# Changes to a minibinder against a metal-binding protein

The target is a metal-binding protein.

Target sequence: MNTELKEKLISKAEEMGVVDIVSFTVDQIEFDSRTLLKCMFGCEDWGNGNTCPSRPGSLKPWEYRKIFEEYSWGVIVHTNDKKLSQKISYELEELAFREGCYFAFSLSDCALCSECAGFNDESCRFPKQARPAFHSVGIDVFKTVRKFGLPIETLKKADEEKNWYSAVFVK

Starting binder: GEEEELIEKAEELFDEFGLEPPPPEFGYLEDLAESFVEQMTEEKVQKLYEKLQNDPEFRRVMQEFLRNSPSFRRFFFQ

This is the structural model for those sequences.
Amino acid sequence: MNTELKEKLISKAEEMGVVDIVSFTVDQIEFDSRTLLKCMFGCEDWGNGNTCPSRPGSLKPWEYRKIFEEYSWGVIVHTNDKKLSQKISYELEELAFREGCYFAFSLSDCALCSECAGFNDESCRFPKQARPAFHSVGIDVFKTVRKFGLPIETLKKADEEKNWYSAVFVK
Amino acid sequence: GEEEELIEKAEELFDEFGLEPPPPEFGYLEDLAESFVEQMTEEKVQKLYEKLQNDPEFRRVMQEFLRNSPSFRRFFFQ
Repeated sequence: MNTELKEKLISKAEEMGVVDIVSFTVDQIEFDSRTLLKCMFGCEDWGNGNTCPSRPGSLKPWEYRKIFEEYSWGVIVHTNDKKLSQKISYELEELAFREGCYFAFSLSDCALCSECAGFNDESCRFPKQARPAFHSVGIDVFKTVRKFGLPIETLKKADEEKNWYSAVFVK
Repeated sequence: GEEEELIEKAEELFDEFGLEPPPPEFGYLEDLAESFVEQMTEEKVQKLYEKLQNDPEFRRVMQEFLRNSPSFRRFFFQ
């Protein structure tokens, strides 16, 4: 783990208003192909989104796992806002890239658009920025973030503050 | 009824996937759904994904079935 880069990523996230940011080693990530069940049977938008694993050519959890196992470390980003969570993880990915980590790769629930172009069977409007979510790549975000003592629960009421997570696999 | 019909479809699914069903006791539908989730391996999830691509009615049946699994409802939420 490059301590200097880690500190730069943390500082950048703090400037952008992150709630929490933690570094992880890849062995701390809880891979579980069963997260795809949530996509297939728990998501109202299955088959529609451009980052949805239903799309032809999408990598599946077992394919993503092989890729992610080649990484050594990354960061997990915690915010209370879905759009901010994605913005921060994307900015950290770019920062890592500029610092020489050319395969840095972020994960987020996509919030780039009010309505995904895929809902109208159209190509993604932001193909360079769109990223897949934890559950679509086979990561159990619940078990993973709990290892770091970070809050994650099912939503109890519509007005409760939500915990949104994103991540960057750095190197 | 509706529950009996769903149980029959679930038992067919267990046979198709080579799964061991739980004993038929009170709360059998919940036990079937929870057991199905517990027994899912990577290979079986891949098989399920492939089946889903060609059968929209299968998706509807599975959604009705899996909502009976506490693990499914909680296991993957944020």

All structures and binding outcomes here are computed predictions, with no affinity measurements behind them.

## 1. Round at positions 52 and 75

With p.Leu52Asn and p.Phe75Arg, predicted binding is improved over the start, and both changes are kept. In helix 3, Leu52 lies against target Met40, Phe41 and Trp46, whereas Asn52 meets only Phe41. In helix 5, Phe75 rests on target Arg34, while Arg75 just grazes Lys38 and Phe142. These sparser contacts do not explain the gain.

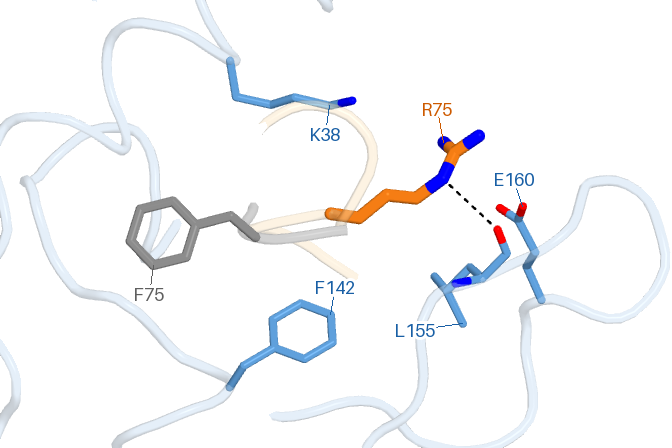
Overlay of p.Phe75Arg near target Lys38 and Phe142, with the old side chain gray, the new one orange and target residues blue. Only one of the repeated predictions is pictured each time, with dashes for its possible hydrogen bonds; a bond that most other predictions lack is treated as absent in the text.

## 2. Round at positions 42 and 66

Combining p.Glu42Met and p.Leu66His makes predicted binding much weaker, and the pair is discarded. Binder Glu42 hydrogen-bonds to target Ser33 and touches Trp62, and binder Leu66 covers target Phe41. Methionine is a poor hydrogen-bond partner and histidine is more polar than leucine, so either could be responsible, but the variant cannot be placed reliably.

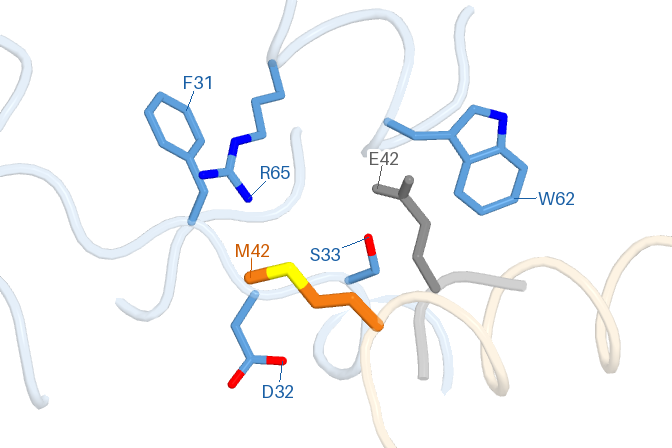
The p.Glu42Met site with target Ser33 and Trp62.

## 3. Round at positions 59 and 62

The variant with p.Arg59Met and p.Met62Trp is far inferior by the score and is dropped. In helix 4, Arg59 hydrogen-bonds to the backbone of target Met40 and Cys43 and lies against Phe41 and Trp46; binder Met62 also contacts Phe41. Methionine cannot donate those bonds, and tryptophan may crowd the site, though the variant's binding mode is too uncertain to tell.

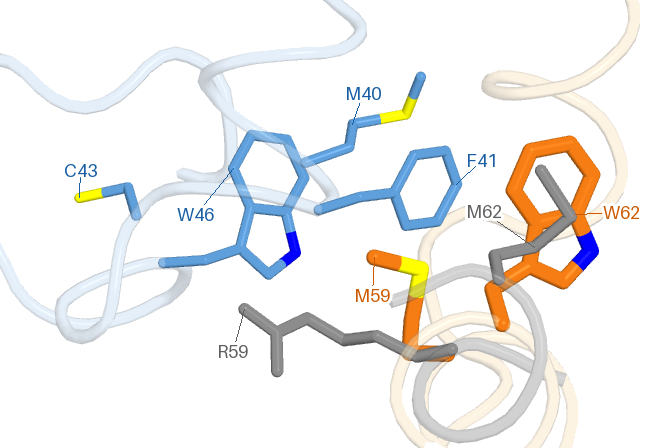
The p.Arg59Met and p.Met62Trp changes laid onto the earlier pose, near target Met40, Phe41, Cys43 and Trp46.

## 4. Round at positions 49 and 75

Predicted binding is reduced by p.Tyr49Met with p.Arg75Leu, so neither is kept. In helix 3, Met49 retains tyrosine's contacts with target Met40, Trp46 and Lys60 and adds Leu36. Binder Leu75 settles against target Thr35 and Lys38, but binder Val45 loses Ser33 and Arg34. Flexible methionine may fit less well than a flat ring, although this pair does not isolate it.

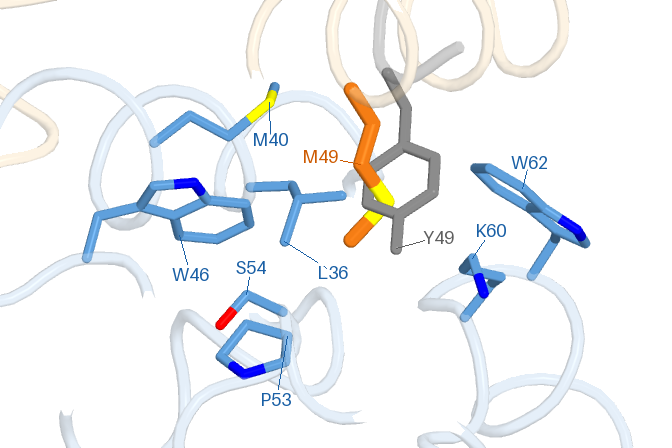
The p.Tyr49Met change among target Leu36, Met40, Trp46 and Lys60.

## 5. Round at positions 11 and 75

Together, p.Glu11Lys and p.Arg75Leu leave predicted binding essentially unchanged and are not adopted. Neither side chain at position 11, in helix 1, has a lasting target contact, and Leu75 only brushes target Arg34, Asp140 and Phe142. Leucine thus seems tolerated, which points to Met49 as the liability in round 4.

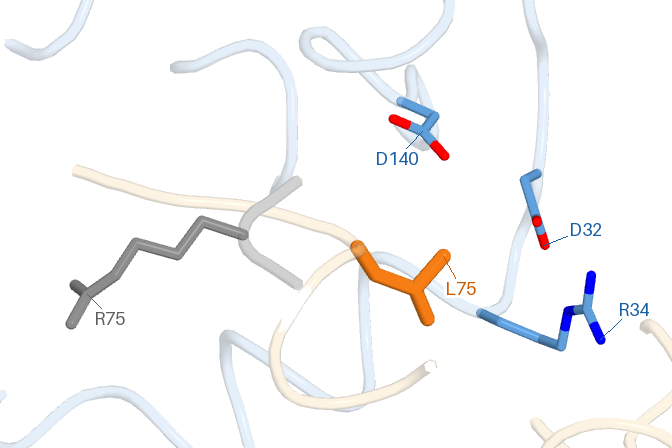
Overlay of p.Arg75Leu near target Arg34 and Asp140.

## 6. Round at position 75

The reversion p.Arg75Phe is level by the score with the best design so far, and arginine stays. Like arginine, the ring makes only glancing contact with target Phe142. This suggests that the gain in round 1 comes mainly from binder Asn52.

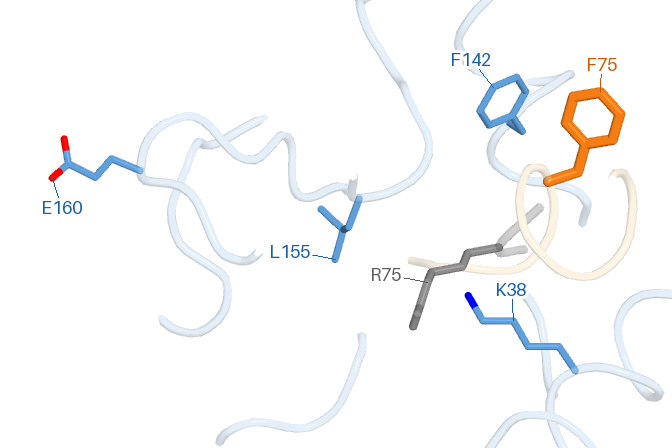
The p.Arg75Phe change near target Lys38 and Phe142.

## 7. Round at position 45

With p.Val45Ala, predicted binding is sharply reduced, and valine is retained. From helix 3, Val45 sits against target Ser33, Arg34 and Leu36, while alanine scarcely reaches Leu36 and Trp62. The backbone hydrogen bonds from binder Val37 and Glu38 to target Arg34 also vanish. A lone methyl group probably underfills the site and loosens its surroundings.

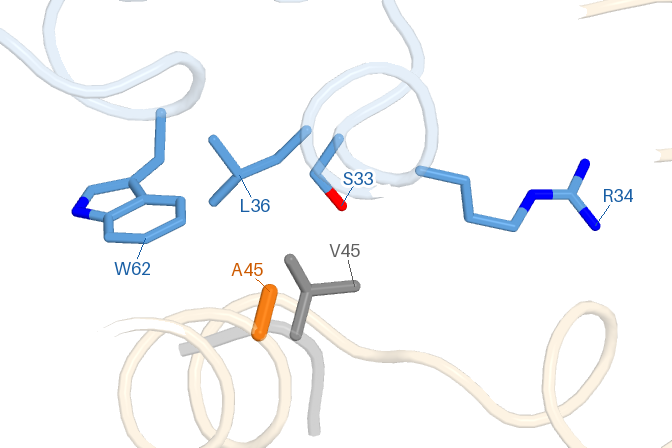
The p.Val45Ala change with target Ser33, Arg34, Leu36 and Trp62.

## 8. Round at positions 46 and 75

Introducing p.Gln46Ile and p.Arg75Ile makes no appreciable difference to predicted binding, and neither is carried forward. In helix 3, Ile46 leans on target Trp62 as glutamine does, and Ile75 skims target Phe142. Extra hydrophobicity apparently offers little at these sites.

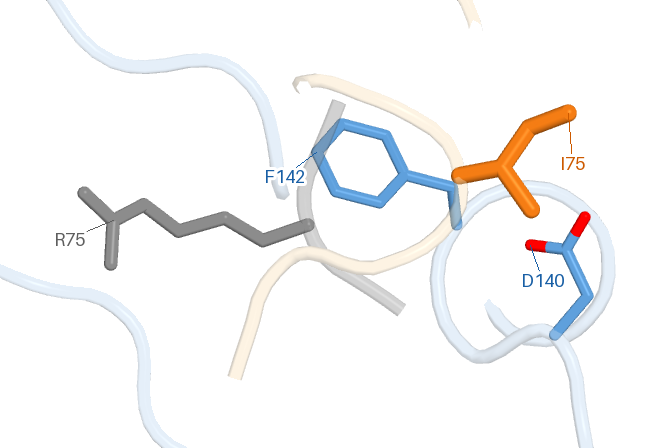
Overlay of p.Arg75Ile near target Asp140 and Phe142.

## 9. Round at position 49

The change p.Tyr49Arg gives weaker predicted binding and is rejected. Binder Arg49 touches target Met40 and Lys60 and hydrogen-bonds to the Pro53 backbone, but it loses Trp46 and brings a positive charge close to Lys60. Repulsion may contribute; since uncharged methionine also appears unfavorable, the aromatic ring itself probably matters.

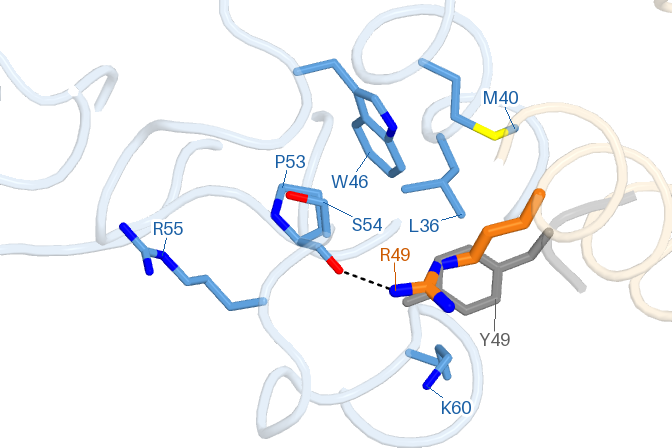
The p.Tyr49Arg change among target Met40, Trp46, Pro53 and Lys60.

## 10. Round at position 40

Predicted binding is far weaker with p.Met40Asp, which is set aside. Binder Met40, in the loop before helix 3, rests against target Arg34. Aspartate keeps that contact and hydrogen-bonds to Ser33, but lies close to target Asp32. Repulsion between the carboxylates, with the loss of nonpolar surface, plausibly outweighs the new bond.

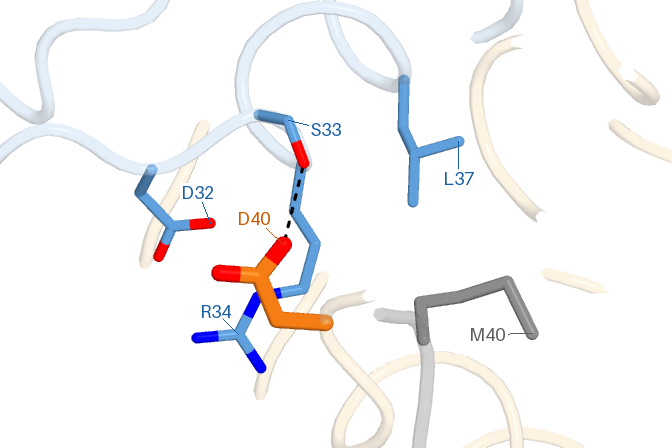
The p.Met40Asp change beside target Asp32, Ser33 and Arg34.

## 11. Round at positions 42 and 75

A design with p.Glu42Lys and p.Arg75Lys is inferior by the score and is not kept. Binder Lys42 still touches target Trp62 but gives up the hydrogen bond to Ser33, and Lys75 approaches positively charged target Arg34 and Lys143. Either could be costly, though the tolerance of position 75 makes Lys42 the likelier cause.

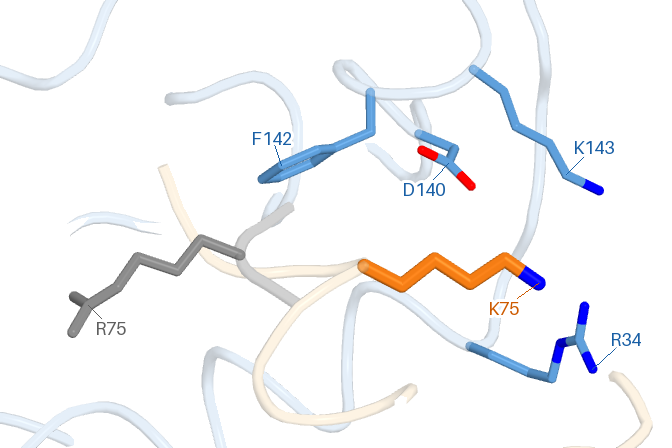
Overlay of p.Arg75Lys near target Arg34 and Lys143.

## 12. Round at position 45

With p.Val45Leu, predicted binding is stronger, and this becomes the best design so far. Leucine keeps valine's contacts with target Ser33 and Arg34 and exchanges Leu36 for Leu37 and Trp62. The longer aliphatic side chain seems to fill the space better, consistent with the result for alanine.

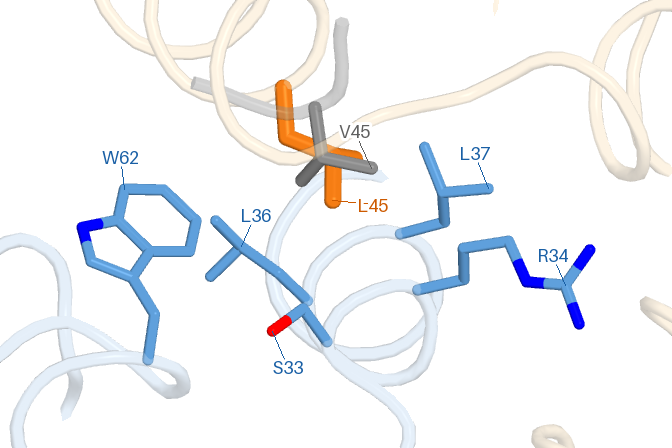
The p.Val45Leu change among target Ser33, Arg34, Leu37 and Trp62.

## 13. Round at positions 45 and 77

Adding p.Leu45Phe and p.Phe77Tyr greatly reduces predicted binding, so both are dropped. Binder Phe45 contacts target Leu36, Leu37, Met40 and Trp62 but leaves Ser33 and Arg34. In helix 5, position 77 has only faint contacts, with target Thr154 before and Lys38, Gly42 and Phe142 after. A ring at 45 may be too bulky, though its effect is not isolated.

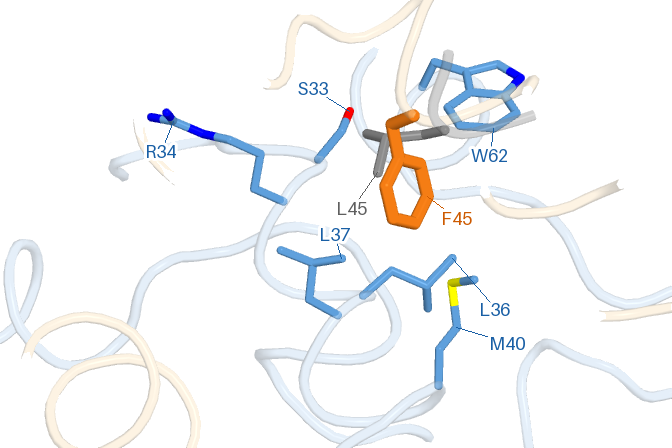
The p.Leu45Phe change with target Ser33, Arg34, Leu37, Met40 and Trp62.

## 14. Round at positions 42 and 48

The pair p.Glu42Asp and p.Leu48Val, both in helix 3, is superior by the score and is carried forward. By this stage Glu42 touches only target Trp62, and the shorter aspartate restores the hydrogen bond to Ser33. Val48 keeps leucine's contacts with target Met40 and Phe41. Binder Asn52 gains target Met40 and Phe58 gains Phe41, while Gln63 loses its hydrogen bond to the Phe41 backbone. The restored bond or closer packing could account for the gain.

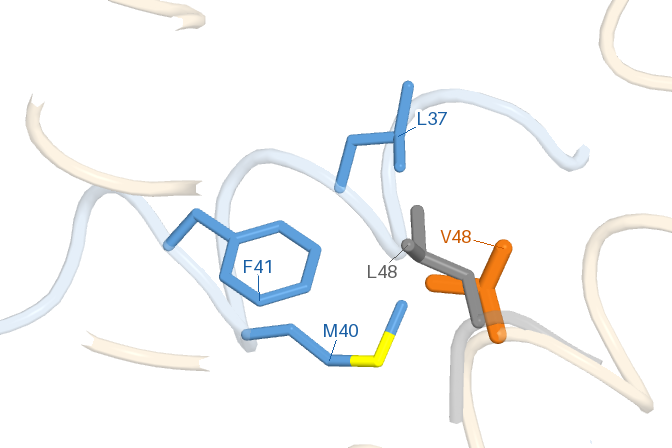
The p.Leu48Val change beside target Leu37, Met40 and Phe41.

## 15. Round at positions 75 and 77

Predicted binding is about the same with p.Arg75Gln and p.Phe77Lys, and the best design so far stands. Binder Arg75 now forms a salt bridge with target Asp32 but lies near Arg34 and Lys143; glutamine removes both attraction and repulsion, which may cancel. Position 77 trades target Lys38 and Gly42 for Trp164.

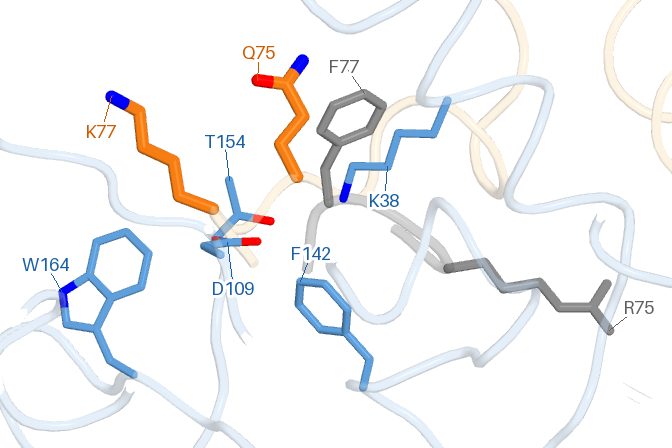
Overlay of p.Arg75Gln and p.Phe77Lys near target Lys38, Phe142 and Trp164.

## What the predictions favor

The best design overall comes from round 14 and carries p.Glu42Asp, p.Val45Leu, p.Leu48Val, p.Leu52Asn and p.Phe75Arg. Its predicted binding is far stronger than at the start, and its interface is modelled with confidence.

Final binder: GEEEELIEKAEELFDEFGLEPPPPEFGYLEDLAESFVEQMTDEKLQKVYEKNQNDPEFRRVMQEFLRNSPSFRRRFFQ

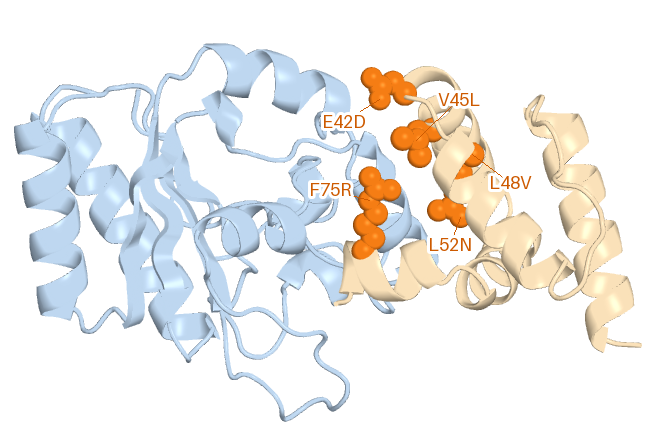
The final complex, with the target pale blue, the binder pale orange and the changed side chains as orange spheres.

Binder helices 3 to 5 carry most of the modelled interface. They surround target Phe41 with Val48, Asn52, Phe58, Met62, Leu66 and Phe72, while binder Arg59 hydrogen-bonds to the adjacent target backbone and Phe76 lies against target Arg34, Thr35 and Lys38. Several of these positions are untested or changed only in pairs.

The predictions favor a medium-sized aliphatic side chain at binder position 45, with leucine best of those tried, and tyrosine at 49. They also appear to favor asparagine at 52 and a short hydrogen-bond acceptor at 42 facing target Ser33, paired with valine at 48. Binder positions 11, 46 and 75 seem permissive. The predictions argue against alanine and possibly an aromatic ring at 45, an acid at 40 beside target Asp32, a positive charge at 49 beside target Lys60, and the paired replacements that remove Arg59 and Met62 or Glu42 and Leu66.